Mutational analysis of a minibinder designed against an ArsR/SmtB family transcription factor

The target is an ArsR/SmtB family transcription factor from Pseudonocardiaceae.

Target sequence: MRFLDVVHALSDPLRLGIVAALARTPDVPCGGFDLPVGKSASSRHFRILRESGVVRQWDEGTRRLNTLRKSECDRRFPGLLDLAILEGQPFRVDVTHHSAEASNYSR

Starting binder sequence: GELKLSKEQRERIAKALRDDRLFKLLQRLAAMVQGEDDEDDDEEYSDEEFFKLASEFIDFLYANGILSDDELRELQEKAEEAREKRRKKQ

Here is the predicted structure of the unmutated complex.
Amino acid sequence: MRFLDVVHALSDPLRLGIVAALARTPDVPCGGFDLPVGKSASSRHFRILRESGVVRQWDEGTRRLNTLRKSECDRRFPGLLDLAILEGQPFRVDVTHHSAEASNYSR
Amino acid sequence: GELKLSKEQRERIAKALRDDRLFKLLQRLAAMVQGEDDEDDDEEYSDEEFFKLASEFIDFLYANGILSDDELRELQEKAEEAREKRRKKQ
Repeated sequence: MRFLDVVHALSDPLRLGIVAALARTPDVPCGGFDLPVGKSASSRHFRILRESGVVRQWDEGTRRLNTLRKSECDRRFPGLLDLAILEGQPFRVDVTHHSAEASNYSR
Repeated sequence: GELKLSKEQRERIAKALRDDRLFKLLQRLAAMVQGEDDEDDDEEYSDEEFFKLASEFIDFLYANGILSDDELRELQEKAEEAREKRRKKQ
């Protein structure tokens, strides 16, 4: 976990929104985020977060789940992730099952 | 010793990293290291003034073990590249 990689991961409004959303709700599949970007851009954002060490990913069935590596980030860089969570609140990335799958009943 | 931060050091680092202005400065530094500076507003800031403002913070982070030797070297290389880019741009 390198400081500059973590800060770079936290330097995009959408990634800050994802981080803030994961602070509220852990263990979210990549498809469970309501993101205003296409699939390849979304995948890039999650890759950057994972490769920096900010987010832990693991497979559960056919889905890849995400959660913050909060304890490790706080140990390595005290206060940084807390600020990122705060700075991410205005970007309003929601994690709801109805917006990801349940609300899309006609498609 | 590696991550042997005293409680007092942890509080000082946490206070510095929670500063909004320093966070934005760090975001610009990290983007520069990643080569994502073509859409940034670094054209509006003097590179010399930007790196002067950043240098004290970089020194603080390095002295407290937050930045590695390699990361400091990467920042120094990007600073030199930015100076050469400005010279060519006129």

All structures and binding effects described here are predicted by computation, and none has been measured.

(1) For the candidate carrying binder mutations L3K, I13L and E36R, predicted binding deteriorates sharply relative to the starting design. Originally, loop residue E36 hydrogen-bonds to target H8 and forms a salt bridge with target R44, I13 in helix 1 rests on target P78, and loop residue L3 has no stable partner. Arginine at position 36 would face a like charge, which may contribute, but the candidate cannot be placed reliably on the target. The starting sequence remains the working design.

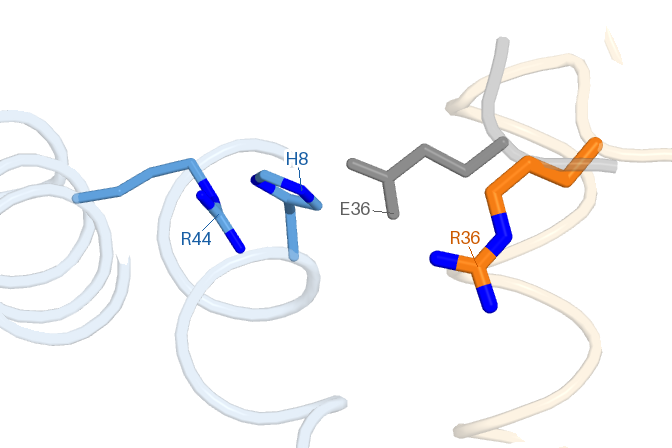
E36R near target H8 and R44, with the old side chain in gray, the new one in orange and target residues in blue. The close-ups each come from a single predicted structure, whose polar contacts are dashed; the text counts only contacts that most of the models share.

(2) In modelled binding, the L3Q, Q34Y, L67R candidate is severely impaired. Before mutation, Q34 in helix 2 lies against target H8, and loop residue L67 against target F3 and L4. No dependable binding mode emerges afterwards. Bringing a charged arginine to that hydrophobic patch is a plausible cause, although its effect cannot be separated from the other mutations. None is kept.

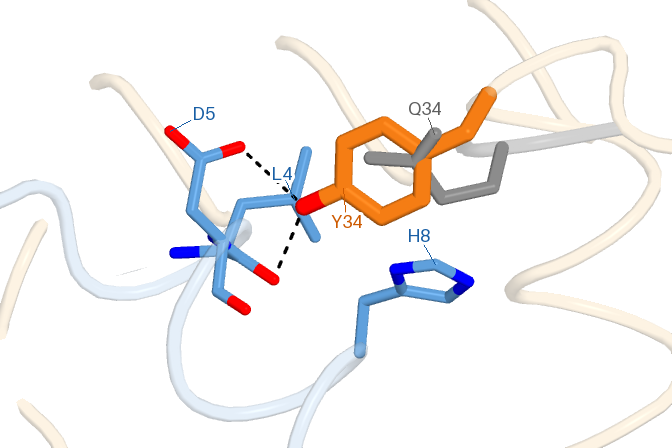
Q34Y with target L4, D5 and H8.

(3) If L22N is tested, it is expected to come out ahead of the working design. Neither leucine nor asparagine at this helix 2 position holds a steady contact with the target. Nearby, however, binder F23 gains packing against target L10, and binder L26 against target V7. The benefit therefore seems indirect, perhaps arising from a small adjustment in how helix 2 sits. L22N enters the working design.

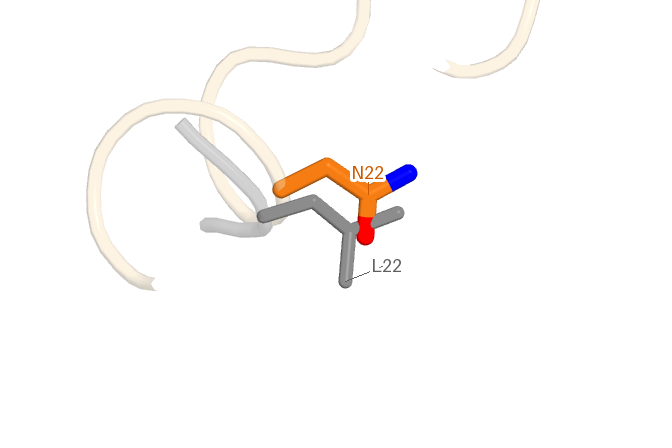
L22N, with no target residue close enough to be drawn.

(4) For the I13V, L26V, I66Y candidate, binding is predicted to weaken greatly. The shorter V13 loses target P78, whereas V26 in helix 2 still meets target F3 and V7, and loop residue Y66 still meets target F3 and F77. Helix 1 also loosens: binder R10, A14 and L17 lose target D74, P78 and F77, respectively. The bulky tyrosine may displace this helix, though the valines could also alter its packing. The working design is unchanged.

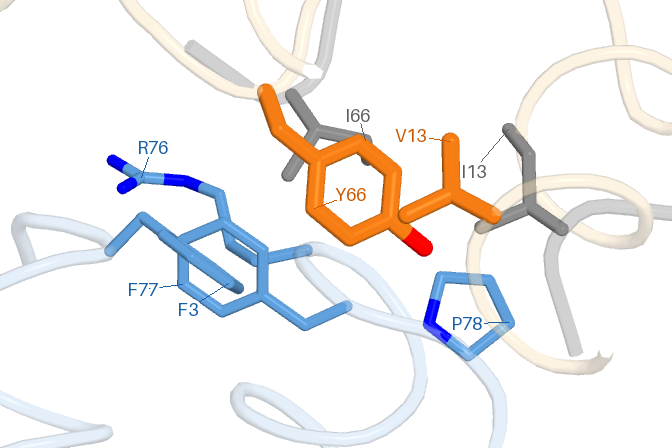
I66Y and I13V with target F3, R76, F77 and P78.

(5) Computed binding of the R10L, Q27Y, E71L candidate is heavily impaired. Each replaced residue hydrogen-bonds to the target backbone: R10 in helix 1 at target D74 and R75, Q27 in helix 2 at target L10, and E71 in helix 4 at target F3 and L4. Leucine side chains cannot supply such bonds, which may be why no reliable complex is obtained. The candidate is discarded.

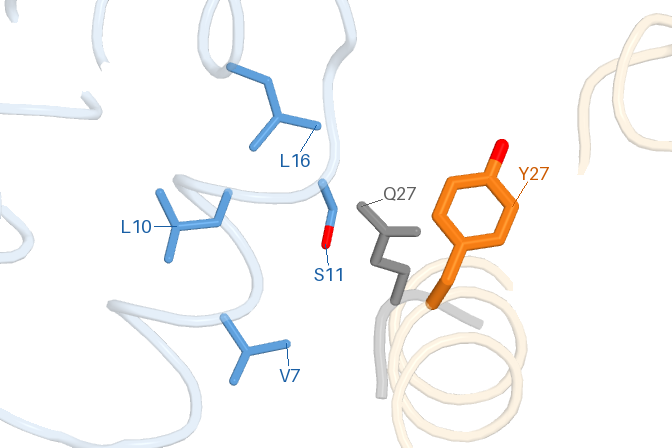
Q27Y laid onto the earlier design's pose, with target V7, L10, S11 and L16.

(6) L67Y alone is expected to fall far behind the working design. Tyrosine keeps the leucine's contact with target F3, but binder L17 loses target F3 and F77, and binder R18 loses target G79. The larger ring apparently fits this loop site only at the expense of helix 1, so a preserved local contact can conceal a disturbed interface. L67 is retained.

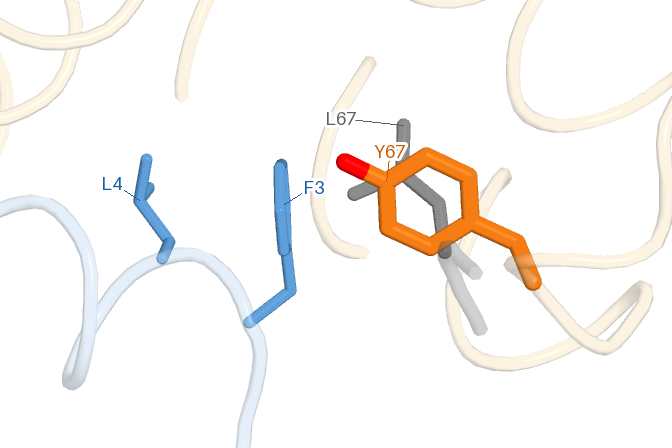
L67Y beside target F3 and L4.

(7) For the R18A, Q27T, Q34A candidate, modelled binding deteriorates. In helix 1, A18 gives up a salt bridge to target D82 and packing against target G79, and only grazes target L83. T27 keeps target S11 but lacks the hydrogen bond to the backbone of target L10, a residue that binder F23 also loses. A34 still touches target H8. Shedding polar interactions without replacement may explain the decline, and the set is not adopted.

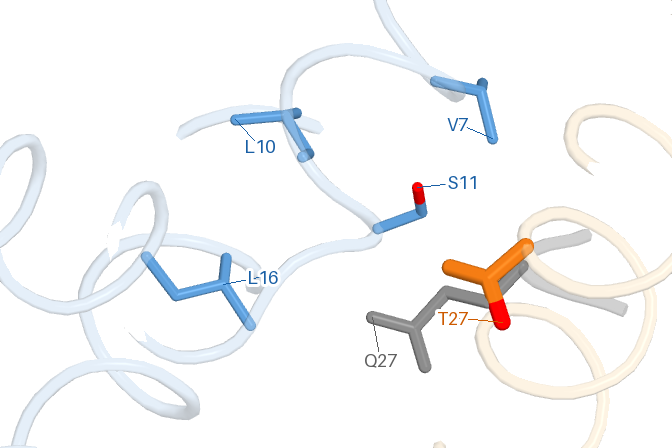
Q27T with target V7, L10, S11 and L16.

(8) In predicted binding, the Q27T, A31R, D40N candidate is improved. T27 again forfeits the bond to target L10. One turn along helix 2, however, R31 lies against target S11 and hydrogen-bonds to its backbone, where alanine made no lasting contact. Loop position 40 stays unengaged. The arginine's reach plausibly outweighs the losses, which include packing of binder R10 on target P78 and of binder L17 and I66 on target F3, but its contribution is not isolated. All three mutations are carried forward.

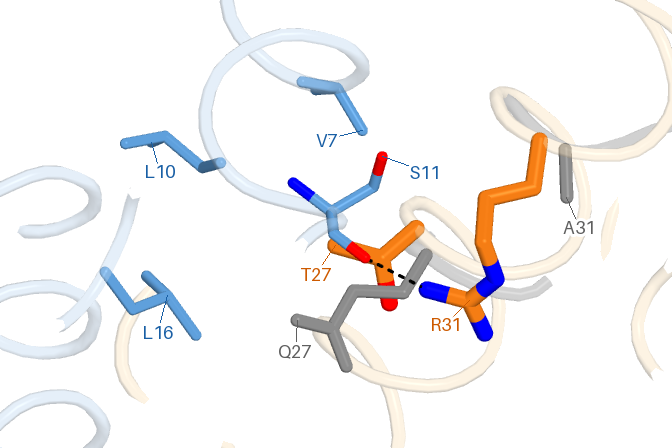
Q27T and A31R with target V7, L10, S11 and L16.

(9) If L5M and R18A are tested together, they are predicted to finish ahead of the working design. Loop residue M5 brushes target R75, where leucine had no steady partner. Binder R18 already lacks its salt bridge in this background, and alanine preserves the contact with target G79, so truncation probably costs little. Binder R10 regains target P78, and binder L17 regains target F3. Both mutations are kept.

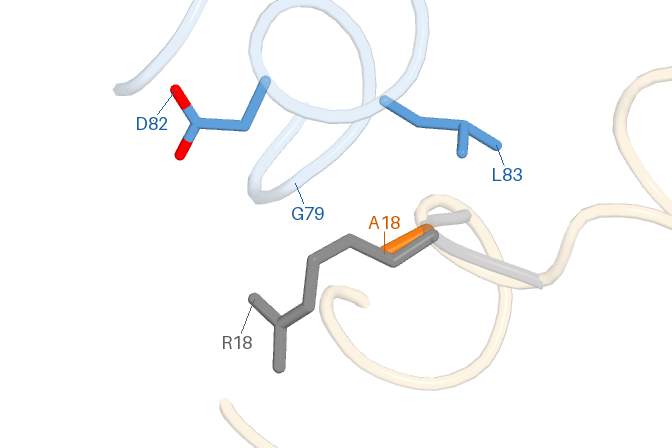
R18A near target G79, D82 and L83.

(10) For the I13F, A14F, E71Q candidate, computed binding drops steeply. Both helix 1 positions leave target P78, with F13 moving to target L80 and F14 to target G79 and L83, while binder L17 loses target F3 and F77. Q71 no longer bonds to the backbone of target F3. The rings may be too large for the close approach of helix 1, and gains elsewhere, such as a hydrogen bond from binder Q34 to target D5, do not compensate. The working design stands.

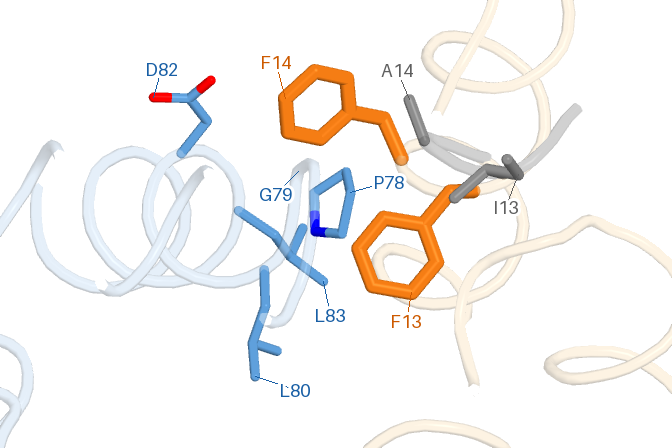
A14F and I13F, with the old binder laid onto the new pose, near target P78, G79, L80, D82 and L83.

(11) Predicted binding of the G1N candidate is essentially unchanged. The binder's first residue makes no persistent target contact as either glycine or asparagine, consistent with a loose terminus that contributes little. The mutation is not carried forward.

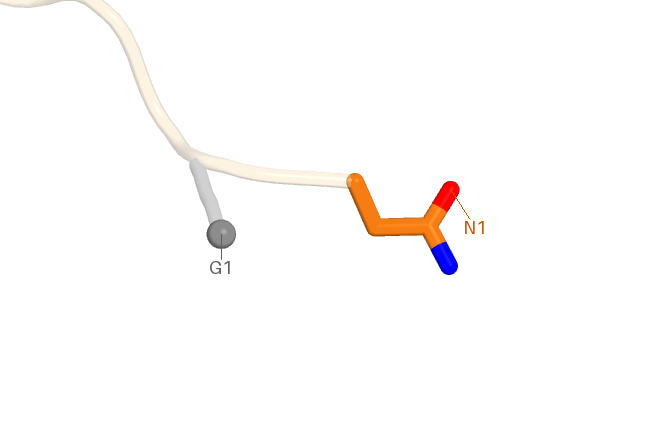
G1N, with the old binder laid onto the new pose and no target residue near enough to be drawn.

(12) E71I alone is expected to trail the working design by a wide margin. The helix 4 glutamate rests against target R2 and hydrogen-bonds to the backbone of target F3, whereas isoleucine holds no stable contact. A carboxylate can accept a bond from an exposed backbone amide, and a hydrocarbon side chain cannot. This single mutation suggests that E71 is an important anchor for the target's N-terminus, and the glutamate stays.

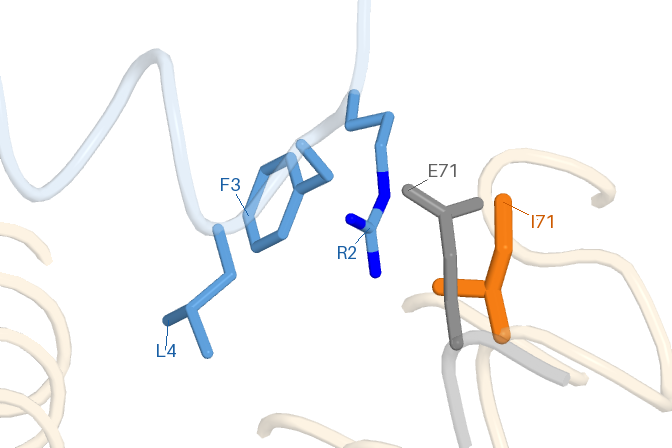
E71I beside target R2, F3 and L4.

(13) For the F23Q, Q34M, E74Y candidate, binding is predicted to deteriorate severely. F23 in helix 2 nestles among target L10, L16, L80, L83, A84 and E87, of which glutamine retains only L83. Y74 in helix 4 abandons the salt bridge to target R2, while M34 keeps target H8. Emptying a largely hydrophobic pocket is a likely cause, possibly compounded by the missing charge pair. The mutations are dropped.

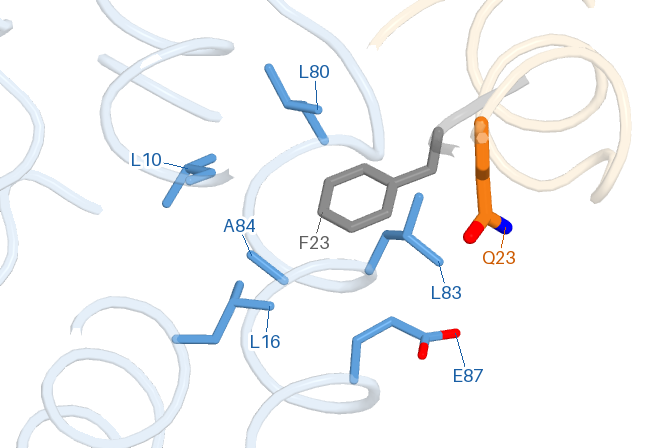
F23Q among target L10, L16, L80, L83, A84 and E87.

(14) In modelled binding, the T27Y, A30L, R31K candidate is strongly impaired. Y27 acquires a hydrogen bond to the backbone of target S11, K31 disengages from that residue, and L30 touches target V7 and H8 as alanine did. Binder F23 meanwhile loses target L10 and L16. Larger side chains at positions 27 and 30 may prop helix 2 away from the target and partly unseat F23. The working design is kept.

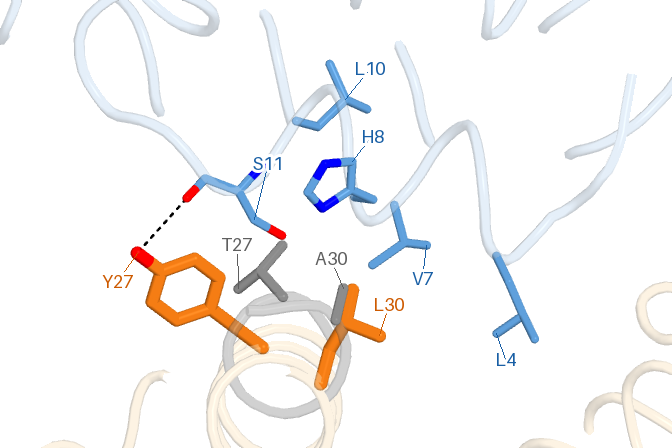
A30L and T27Y with target L4, V7, H8, L10 and S11.

(15) If E2L, D19F and R31Q are tested together, they are expected to land far behind the working design. Q31 preserves the arginine's interactions with target S11. Loop position 2 has no steady partner before or after, and loop position 19 loses only a glancing contact with target L83. These local changes do not explain so large a decline, although binder A14 separates from target P78, and binder L17 from target F3 and F77. Nothing is carried forward.

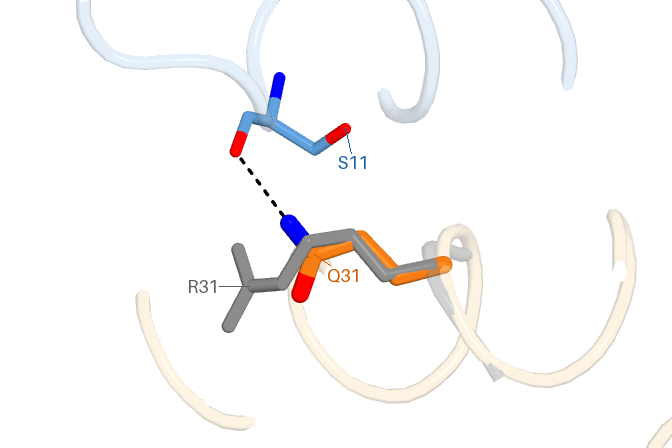
R31Q beside target S11.

(16) For the D19M, L61W, L75Y candidate, computed binding worsens greatly. W61 in helix 3 still contacts target F3, but Y75 in helix 4 loses target L4, and M19 has no lasting partner. Binder L17 comes away from target F3, F77 and P78. As with L67Y, replacing leucines with large aromatics may overcrowd the cluster around target F3. The candidate is set aside.

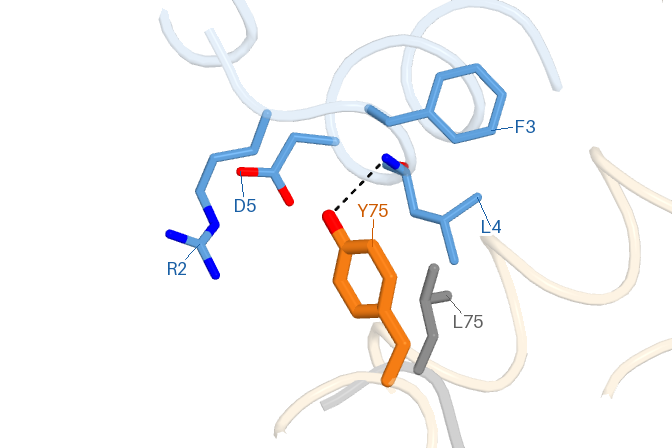
L75Y with target R2, F3, L4 and D5.

(17) Predicted binding of the I13A, D41E, I66V candidate is improved. A13 only skims target P78, the smaller V66 retains target F3 and F77, and loop position 41 remains out of contact. Elsewhere, binder M5 settles on target P78, binder L75 reaches target F3, and binder E71 gains a salt bridge with target R76. Trimming the two isoleucines may let the surfaces sit closer, though no single mutation can be credited. All three join the working design.

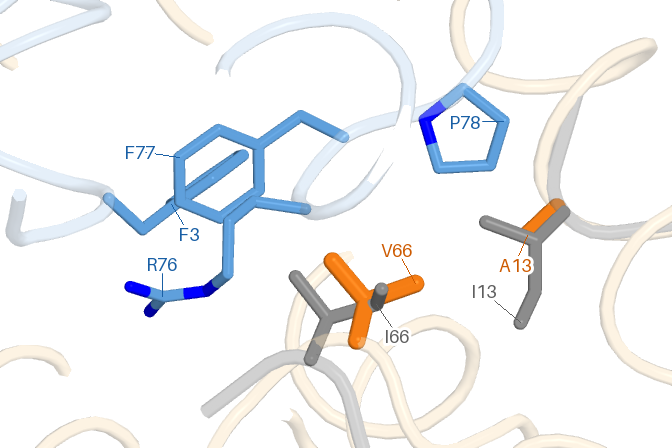
I66V and I13A with target F3, R76, F77 and P78.

(18) L17Y alone is predicted to come out behind the working design. Leucine at this helix 1 position contacts target F3, F77, P78 and L80. Tyrosine loses target F77 and extends to target G79 and L83, while binder A18 loses its hold on G79. The broader footprint brings no benefit, presumably because a compact aliphatic side chain fits this hollow better than a rigid ring with a polar tip. L17 is retained.

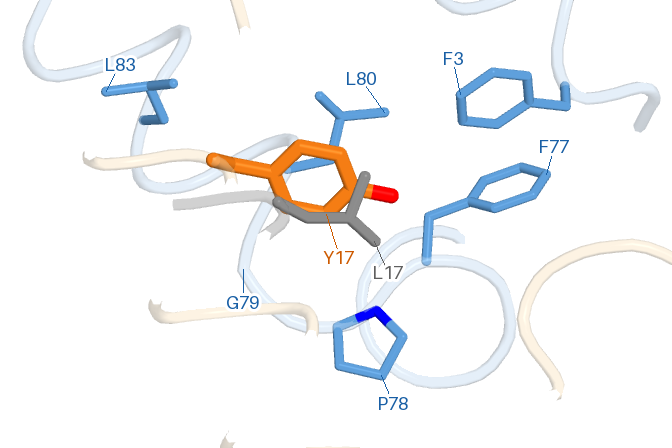
L17Y among target F3, F77, P78, G79, L80 and L83.

(19) For the A13V, L67A, E71D candidate, modelled binding deteriorates sharply. V13 restores packing against target P78, but A67 scarcely reaches target F3, which binder L75 also loses. D71 touches target L4 and gives up both the bond to the backbone of target F3 and the salt bridge to target R76. Aspartate keeps the charge yet seems too short, and alanine may leave a gap in the hydrophobic cluster. The candidate is not adopted.

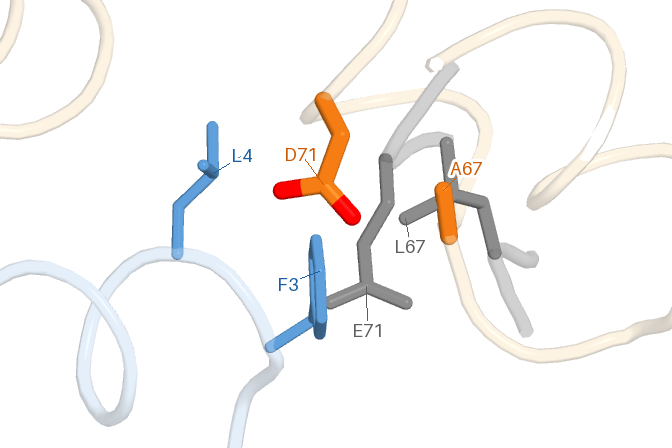
E71D and L67A, with the old binder laid onto the new pose, beside target F3 and L4.

The best design overall is candidate 17, which carries L5M, I13A, R18A, L22N, Q27T, A31R, D40N, D41E and I66V. It is predicted to bind far better than the starting design, and its interface is modelled with confidence.

Final binder sequence: GELKMSKEQRERAAKALADDRNFKLLTRLARMVQGEDDENEDEEYSDEEFFKLASEFIDFLYANGVLSDDELRELQEKAEEAREKRRKKQ

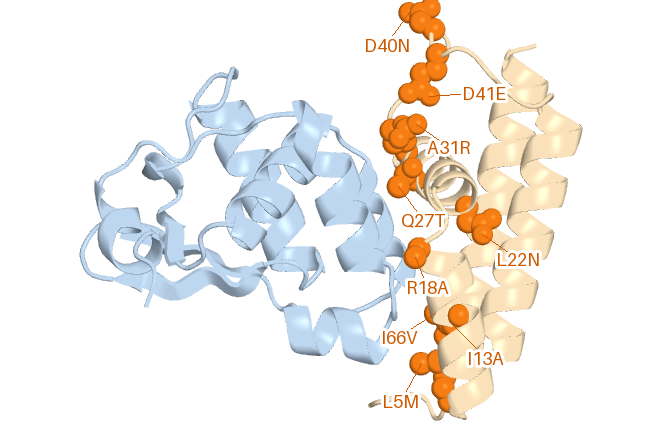
The whole final complex, with the target in pale blue, the binder in pale orange and side chains that differ from the start as orange spheres.

The predictions favor a binder that covers the target's hydrophobic surface with closely sized side chains. Binder L17, L26, L61, V66, L67 and L75 surround target F3, and moderate aliphatic residues suit this cluster. Binder F23 supplies an aromatic ring to the pocket lined by target L10, L16, L80 and L83. Small residues are favored where the helices approach the target: binder A13, A14 and A18 near target P78 and G79, and binder T27 and A30 near target V7, H8 and S11.

Around this core, the predictions favor polar side chains long enough to reach the target backbone. Glutamate at binder position 71 has the most direct support. Binder R10 bonds to target D74 and R75, and binder R31 to target S11, while binder E36 and E74 engage target H8 and R2, respectively; these four are varied only in combinations, so their individual weights are uncertain. Asparagine at binder position 22 appears to help without touching the target.

The changes to avoid, according to the predictions, are tyrosine at binder position 17 or 67 and loss of the glutamate at 71. Combined mutations also argue against extra bulk or charge in the cluster around target F3, a polar replacement for binder F23, and large side chains at binder positions 13, 14, 27 and 30.